# Mutating an antibody Fv against a bacterial phosphatase-family protein

The target is a Pseudomonadota protein annotated as a DSP-PTPase phosphatase fused to an NAD+ kinase domain; this sequence may cover only one domain.

Target: MSTSLSTYLCTAFLGLSTALCTSLSTHAYAQNTQNAQNIDAPNVVPITAQLTTSGQPTAKALESLSAQGYEAVIYLAPPHVSDAVREENIIVGRQNMLFVNIPIVFNKPAVSDYETFAAILQGLGNKKVLVHCQVNMRASTMVFLYRVVVGKEDPSIAYESVSKVWTPSGPWKQLMLDVLQKHKISFEPY

Starting Fv: VH: QVQLVQSGAEVKKPGASVKVSCKASGYTFTDYAIHWVRQAPGQGLEWMGYINPDNGETSYHQNFKDRVTMTRDTSISTAYMELSRLRSDDTAVYYCARSDLITSIPDPFDIWGQGTTVTVSS VL: DIVMSQSPSSLSASVGDRVTITCKSSQSLLIEKLGLTRLAWYQQKPGKSPKLLIYWAKRLHSGVPDRFSGSGSGTDFTLTISSLQPEDFATYYCQQTLVGVTFGQGTKLEIK

Here is the predicted structure of the unmutated complex.
Amino acid sequence: MSTSLSTYLCTAFLGLSTALCTSLSTHAYAQNTQNAQNIDAPNVVPITAQLTTSGQPTAKALESLSAQGYEAVIYLAPPHVSDAVREENIIVGRQNMLFVNIPIVFNKPAVSDYETFAAILQGLGNKKVLVHCQVNMRASTMVFLYRVVVGKEDPSIAYESVSKVWTPSGPWKQLMLDVLQKHKISFEPY
Amino acid sequence: QVQLVQSGAEVKKPGASVKVSCKASGYTFTDYAIHWVRQAPGQGLEWMGYINPDNGETSYHQNFKDRVTMTRDTSISTAYMELSRLRSDDTAVYYCARSDLITSIPDPFDIWGQGTTVTVSS
Amino acid sequence: DIVMSQSPSSLSASVGDRVTITCKSSQSLLIEKLGLTRLAWYQQKPGKSPKLLIYWAKRLHSGVPDRFSGSGSGTDFTLTISSLQPEDFATYYCQQTLVGVTFGQGTKLEIK
């Protein structure tokens, strides 16, 4: 980061010797991040150019996902919650996108919920994916676990996308500890 | 069809108790809080409290906490509100309503029962 | 209790009018970490139970006509009906759910 340059945002990458390559990568990432923040939903958190977490988008926001380049939606709340868009699967499917619902009751998350989520997200490869629930508590936590367990990212850095949304507690903190311990990853959620 | 169906109208004398039921259908009863709200004739809405049907925990508004008991029976997806030591100013329509539980703080009430008229007269 | 003050207590308007109802809370209703404003609007027609219109200050509940909108954050909130229809005759309530539950006193909307 140089922005020190930076200020000016010329460093997503080391070295300016390939300024064109680094500039293009940095600009594309920043633009994709800003575009993801245009989703009308609670707590939108861009993770990468291909991965965004959020709360429940409005029906209108869902209708525009394909135009923003999204290829899949993974929905992590039960479909009968009060803010659900009842036809979300139809709205998403009509745009030739994949829709998956893993209905996680908020107070009863299980390690198997994470395992199902991780397998699905990994199988989507490089597709642009929105992972959402009601307010991003479930989604931010599941994506953190995926990034650390599957993506091998530094937990202390990856956790920032959770802490923007909430401090996991109760069964969600326990879920995080159980998954991290199962994969022998040392990290204490805060 | 998600709905809350309440028990029928009650006529009571001062000093008695009333127990109103609220039966949920079309959704998982234990995933939502059940609130009780009353409305005296010509008046606004007055929140009385709620119950978490999953664990039975309750929270009562200060004005009712000495006289109200909220319970549930998860086997029949039914919540109950009992108000004791009734006074004439307890005459009202009593509603149940559900809300999501996101962070243990109640969300807005998306489904309401039809209301139960309780009349207290001497 | 968080006090919820609605204004006006009643009003009359004609079909087609733009109607604005305000609600003021005694403290901010924003949960900053979640980005949620714990404010809702309800419509109640005579003899009926309340019906949810707007949740989280601005989100339109499923099945509610888009002539209804909510705005505001913090402590000052507005419900707007962009073009009043005959079926909009009702009493409107705001509600906070941040600390316990408190309703505004209601605004009665009469059609001229």
């Amino acid at each position: 980061m140089s922005t020190s340059l930076s200020t000016y945002l010329c460093t997503a990458f080391l070295g300016l010797s390939t300024a064109l390559c680094t500039s293009l990568s940095t600009h594309a990432y920043a633009q994709n991040t800003q575009n993801a923040q245009n989703i009308d939903a609670p707590n939108v958190v861009p993770i990468t150019a291909q991965l965004t977490t959020s709360g429940q988008p409005t029906a209108k926001a869902l209708e525009s996902l394909s135009a923003q380049g999204y290829e899949a939606v993974i929905y992590l709340a039960p479909p009968h919650v009060s803010d659900a868009v009842r036809e979300e699967n139809i709205i998403v499917g009509r745009q030739n996108m994949l829709f998956v619902n893993i209905p996680i009751v908020f107070n009863k998350p299980a390690v198997s919920d994470y395992e199902t989520f991780a397998a699905i997200l990994q199988g989507l490869g490089n597709k642009k994916v929105l992972v959402h629930c009601q307010v991003n508590m479930r989604a931010s936590t599941m994506v953190f676990l995926y990034r650390v367990v599957v993506g091998k990212e530094d937990p202390s850095i990856a956790y920032e996308s959770v802490s923007k949304v909430w401090t996991p507690s109760g069964p969600w903190k326990q879920l995080m500890l159980d998954v991290l311990q199962k994969h022998k990853i040392s990290f204490e959620p805060y | 069809q998600v709905q809350l169906v309440q028990s029928g109208a009650e006529v009571k004398k001062p000093g008695a108790s009333v127990k109103v039921s609220c039966k949920a259908s079309g959704y998982t009863f234990t995933d939502y809080a059940i609130h009780w709200v009353r409305q005296a004739p010509g008046q606004g809405l007055e929140w009385m409290g709620y119950i978490n049907p999953d664990n039975g925990e309750t929270s009562y508004h200060q004005n009712f906490k000495d006289r109200v008991t909220m319970t549930r029976d998860t086997s029949i997806s039914t919540a109950y509100m009992e108000l004791s030591r009734l006074r004439s100013d307890d005459t009202a329509v009593y509603y149940c309503a559900r809300s999501d539980l996101i962070t243990s703080i109640p969300d807005p009430f998306d489904i309401w029962g039809q209301g139960t008229t309780v009349t207290v007269s001497s | 209790d968080i006090v919820m003050s609605q204004s006006p207590s009643s009003l009359s308007a004609s079909v087609g009018d733009r109607v604005t109802i305000t609600c003021k809370s005694s403290q901010s209703l924003l949960i900053e970490k979640l980005g949620l404003t714990r404010l809702a609007w309800y419509q109640q027609k005579p003899g009926k139970s309340p019906k949810l219109l707007i949740y989280w200050a601005k989100r339109l509940h499923s099945g509610v006509p888009d002539r209804f909108s909510g705005s505001g954050s913090g402590t000052d909130f507005t419900l707007t009906i962009s073009s009043l229809q005959p079926e909009d005759f009702a009493t409107y309530y705001c509600q906070q759910t941040l600390v316990g539950v408190t309703f505004g006193q209601g605004t009665k909307l009469e059609i001229k």

The site is mostly loops, around D40–N43, H80–D83, V105–K108 and Q134–V135, with helices contributing M137 and V165. Numbering is sequential along each chain. Binder residues carry VH or VL, and unprefixed residues are the target's. All structures and outcomes are computed, with each effect drawn from a comparison of predicted interfaces rather than from measurement.

## VH D100H + VL G35N

VH D100 hydrogen-bonds to S82 and Q134, close to the like-charged D83, while VL G35 grazes N43. With these mutations, predicted binding goes down sharply from the start. No reliable pose emerges, so disruption of the aspartate's hydrogen bonds is only a plausible explanation.

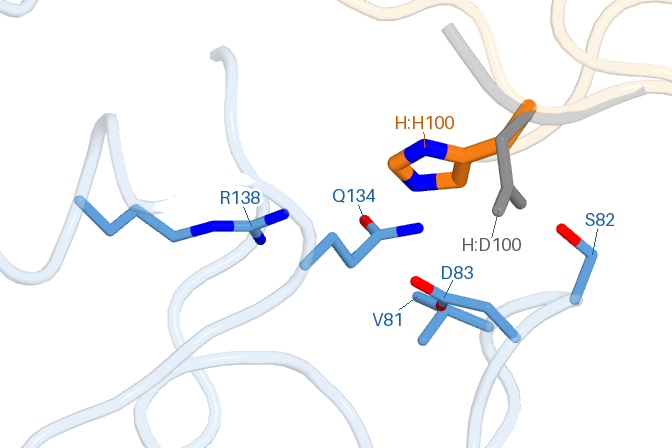
VH D100H laid onto the earlier pose, with the old side chain gray, the new one orange, and target residues including S82, D83 and Q134 blue. Dashes in these pictures mark polar contacts in a single prediction; the discussion ignores those that don't recur across predictions.

## VH L101E + VH I105L

VH L101 brushes F106, and VH I105 has no stable contact. The variant is predicted to outperform the starting design and becomes the current lead. VH E101 only skims F106 and N107, and VH L105 finds no lasting partner, so the contacts leave the gain unexplained.

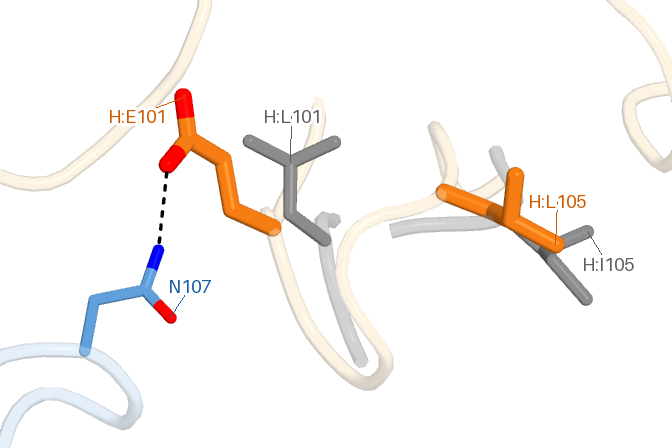
VH L101E and VH I105L, shown with target N107.

## VH E101L + VH P108H

VH E101, at the edge of F106 and N107, reverts to leucine, and histidine replaces the unengaged VH P108. The outcome is a predicted gain in binding, and both mutations are kept. VH H108 hydrogen-bonds to S82, although VH D100 stops packing against V81. Proline's side chain cannot make that bond, which may explain the gain, but the reversion could also contribute.

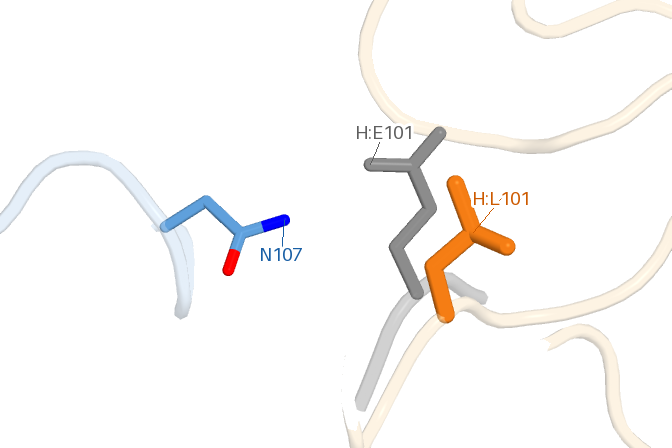
VH E101L beside target N107.

## VL K33Q + VL R59N

VL K33 hydrogen-bonds to the S163 backbone and lies against V165 and W166. VL R59 forms a salt bridge with D40 and rests on P42. Carrying both mutations, the binder forms a far weaker modelled interaction than the current lead. VL Q33 bonds to T167 instead, and VL N59 disengages. One new hydrogen bond probably cannot repay the lost contacts.

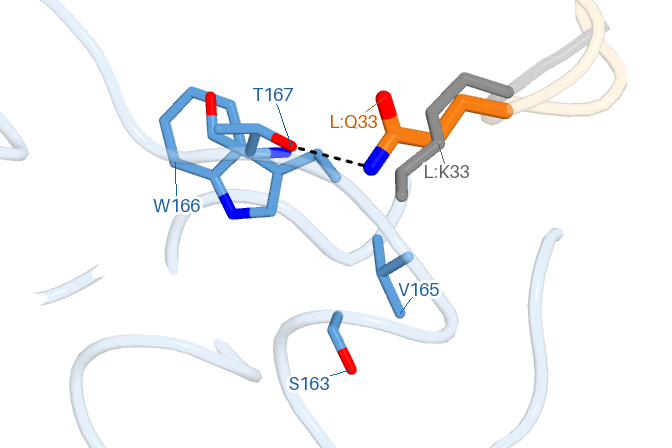
VL K33Q with target S163, V165, W166 and T167.

## VH R98Y + VH H108Y

VH R98 hydrogen-bonds to the H80 backbone, and VH H108 to S82. For this binder, the two tyrosines hinder predicted binding. VH Y98 merely grazes H80, while VH Y108 leans on S82 and bonds to the D83 backbone. VH D100 loses its bond to the S82 backbone and VL R59 its salt bridge, suggesting that the bulky rings unsettle the wider interface.

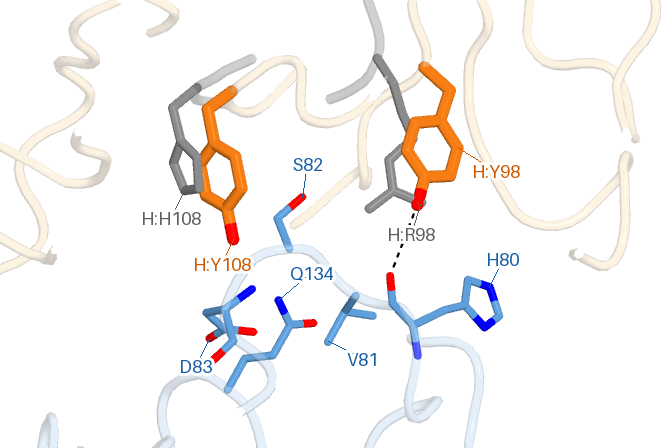
VH R98Y and VH H108Y with target H80–D83 and Q134.

## VL I31E + VL V99S

Neither VL I31, in CDR-L1, nor VL V99, in CDR-L3, touches the target consistently. The prediction is a probable improvement, and the variant becomes the current lead. The new residues make no stable contact either. Polar side chains may suit these loop positions better, but the contacts offer no explanation.

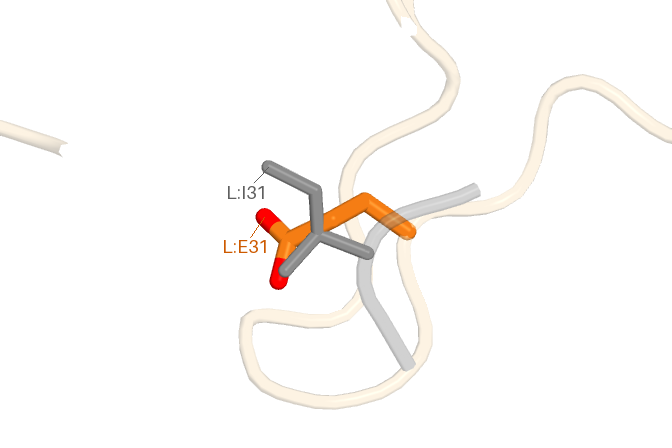
VL I31E, with no target residue near enough to draw.

## VL K33S + VL R59Y

In the current lead, VL K33 only brushes V165, while VL R59 rests on P42 and bonds to the Q56 backbone. With these mutations, predicted binding stays about where it was, and neither is kept. VL S33 still brushes V165, and VL Y59 still covers P42. A ring can apparently supply packing that the short asparagine could not.

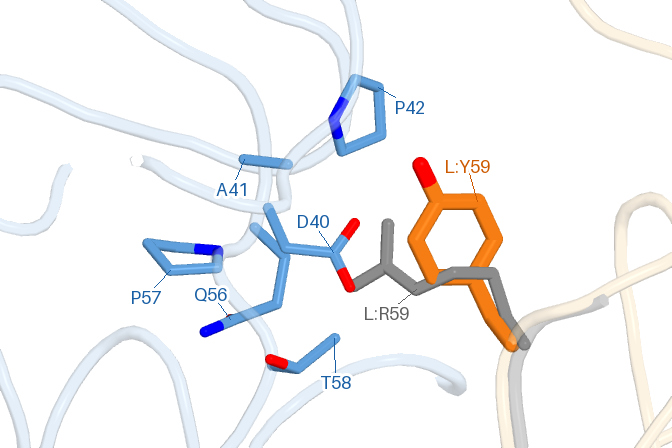
VL R59Y with target D40–P42 and Q56–T58.

## VL R38A + VL L98Y

VL R38 in CDR-L1 and VL L98 in CDR-L3 both lack a regular target partner. The modelled variant outperforms the current lead and replaces it. Neither new residue engages the target, but the VH L101 backbone now bonds to N107 and VH L105 meets V135. VH D100 no longer sits close to D83, and VH I102 leaves Q134. The benefit is probably indirect, through a resettling of CDR-H3.

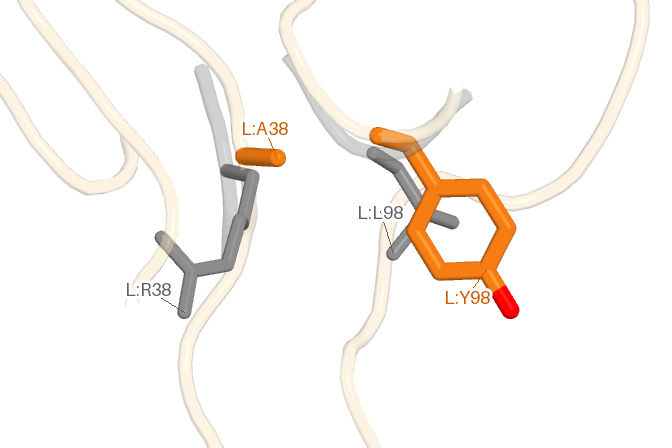
VL R38A and VL L98Y, with no target residue within drawing range.

## VH G26E + VL L34H

VH G26 skims H80. VL L34 lies against M137 and hydrogen-bonds through its backbone to N43. The outcome is a loss of predicted binding. VH E26 makes no lasting contact, and VL H34 keeps M137 but drops the N43 bond. Packing shifts in CDR-H3, and VL L36 leaves V135. The more polar histidine may seat CDR-L1 less well on this hydrophobic patch.

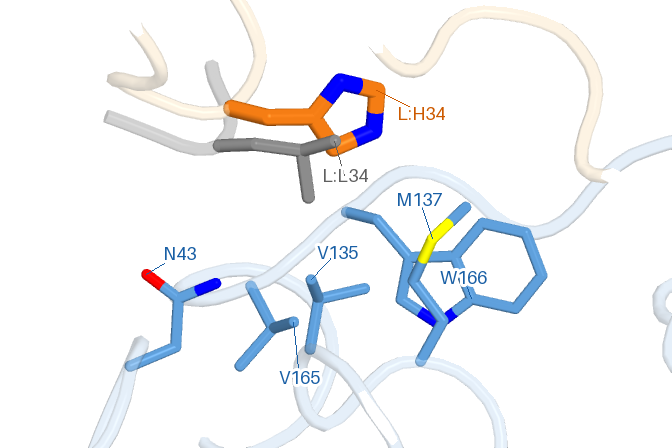
VL L34H with target N43, V135, M137 and V165.

## VH D100N + VH I102D

VH D100 hydrogen-bonds to Q134 and to both the side chain and backbone of S82, while VH I102 sits against F106. With both replaced, the computed interaction is far weaker than the current lead's, and no dependable pose remains. Asparagine swaps an acceptor oxygen for a donor group, and aspartate brings charge beside an aromatic ring; either could be responsible.

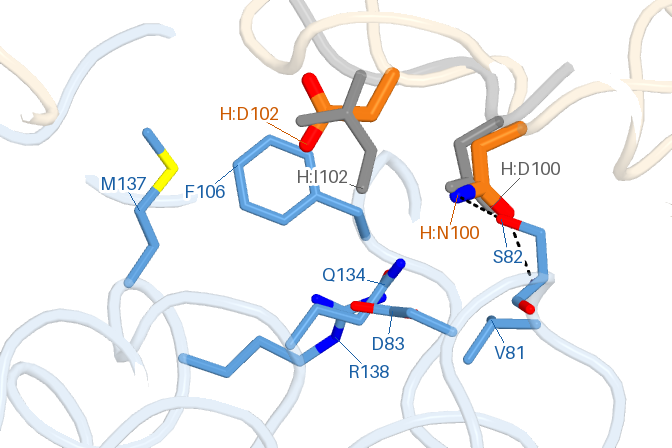
VH D100N and VH I102D with target residues including S82, F106 and Q134.

## VH R98S + VH L105F

VH R98 holds the H80 backbone, and VH L105 rests on V135. This pair is predicted to hinder binding. Neither replacement keeps a stable contact, and VH D100 is again near D83, although VL K33 gains a bond to T167. Serine is probably too short to reach, and phenylalanine may fit poorly in leucine's space.

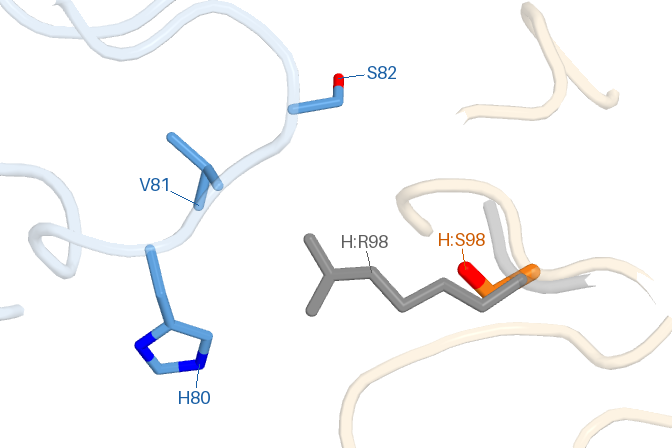
VH R98S with target H80, V81 and S82.

## VL K33I + VL W56H

VL K33 now bonds to the S163 backbone and lies along W166, while VL W56 covers V135. The prediction is a probable impairment, and a large one. VL I33 only grazes V165, and VL H56 loses contact. The links from VH L101 to N107, VH L105 to V135 and VL R59 to P42 also go. Since an earlier variant tolerates serine in place of VL K33, the missing tryptophan is the likelier cause, though it is not isolated.

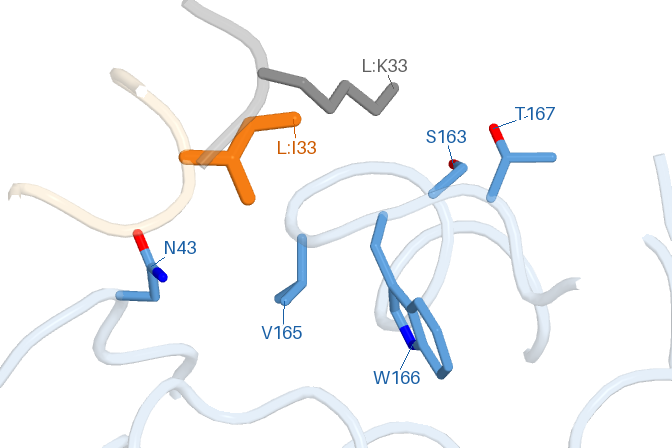
VL K33I with target N43, S163 and V165–T167.

## VH Y27F + VL W56S

VH Y27 lightly touches H80, and VL W56 packs against V135. With these mutations, predicted binding goes down steeply. Neither new residue holds the target, and the pose shifts: VH I102 picks up P78, V81 and V105, while VH D31 loses V105 and K108, and VH Y32 its packing on V81. The large indole may help set the orientation of the whole Fv.

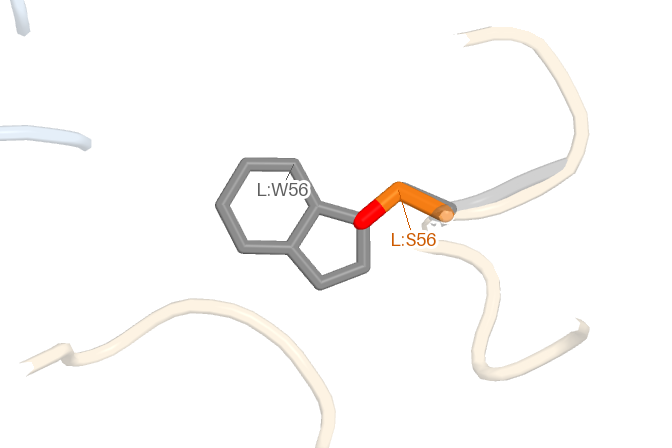
VL W56S, with the old binder laid onto the new pose and no target residue close enough to show.

## VH D100L + VL Y55N

VH D100 ties into S82 and Q134, and the framework residue VL Y55 lies against D83. The variant is predicted to underperform the current lead by a wide margin, with no trustworthy pose to inspect. Leucine is near aspartate in size but lacks side-chain hydrogen bonding, a likely cost that losing the tyrosine ring may compound.

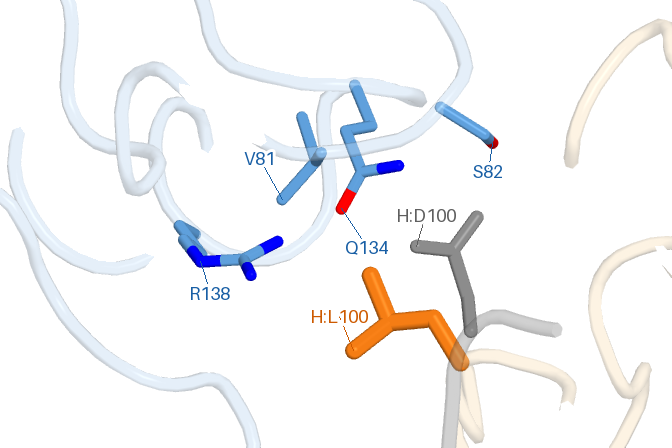
VH D100L with target V81, S82, Q134 and R138.

## VH L105Q + VL Y55H

VH L105 contacts V135, and VL Y55 contacts D83. In the model, these mutations hinder binding. VL H55 stays on D83, but VH Q105 lets go of V135, and VH D100 again approaches the negative charge of D83. A polar amide is plausibly a poorer partner for valine than leucine is.

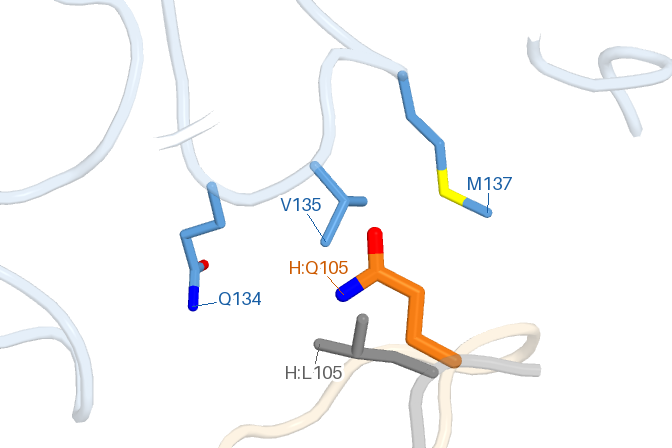
VH L105Q with target Q134, V135 and M137.

## VH I102E + VH L105I

VH I102 and VH L105 make hydrophobic contacts with F106 and V135, respectively. Carrying these mutations, the binder is expected to interact far more weakly than the current lead. Both contacts persist, so they alone do not explain the drop. One possibility is the cost of stripping water from a glutamate placed against F106.

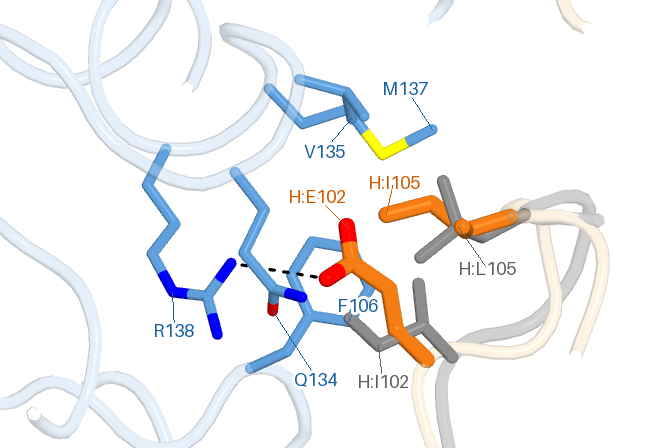
VH I102E and VH L105I with target residues including F106, V135 and M137.

## VH R98K + VH D110N

At the base of CDR-H3, VH R98 bonds to the H80 backbone and VH D110 abuts S82. These conservative mutations greatly hinder predicted binding. VH K98 disengages, and VH N110 only skims H80 and S82. VH Y32 and VH H108 lose packing, and VH L101 its bond to N107. Arginine and aspartate often pair at this loop's base, so the mutations may loosen it.

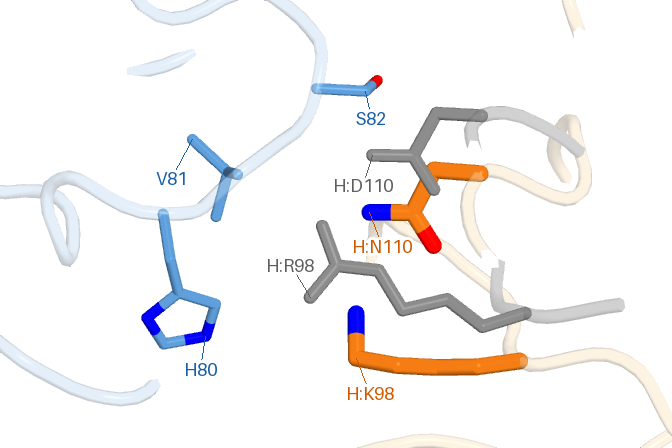
VH R98K and VH D110N with target H80, V81 and S82.

## The best design and what the target wants

The best design carries VH I105L + VH P108H + VL I31E + VL R38A + VL L98Y + VL V99S, and is predicted to bind far better than the starting Fv.

Final Fv: VH: QVQLVQSGAEVKKPGASVKVSCKASGYTFTDYAIHWVRQAPGQGLEWMGYINPDNGETSYHQNFKDRVTMTRDTSISTAYMELSRLRSDDTAVYYCARSDLITSLPDHFDIWGQGTTVTVSS VL: DIVMSQSPSSLSASVGDRVTITCKSSQSLLEEKLGLTALAWYQQKPGKSPKLLIYWAKRLHSGVPDRFSGSGSGTDFTLTISSLQPEDFATYYCQQTYSGVTFGQGTKLEIK

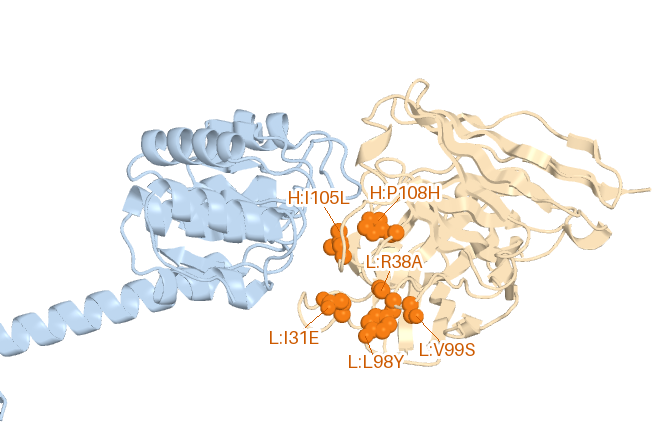
The final complex, with the target pale blue, the binder pale orange, and side chains that differ from the start as orange spheres.

The predictions favor a polar grip on the H80–D83 loop: arginine at VH 98 for the H80 backbone, aspartate at VH 100 for S82 and Q134, and histidine at VH 108 and aspartate at VH 110 against S82. Tyrosines at VH 32 and VL 55 meet the same loop.

Around this, they favor hydrophobic packing, with VH I102 on F106, VH L105 and VL W56 on V135, and VL L34 on M137. VH D31 and VH D54, never varied, pair with K108. VL K33 and VL R59 appear more negotiable, perhaps provided that P42 stays covered. VL positions without direct contact are also worth exploring, since two predicted gains arise there.

Because the mutations come in pairs, each single-position preference is an inference. With that caution, the predictions argue against replacing VH R98 or VH D100, putting an acid at VH 102, placing glutamine or phenylalanine at VH 105, and shrinking VL W56.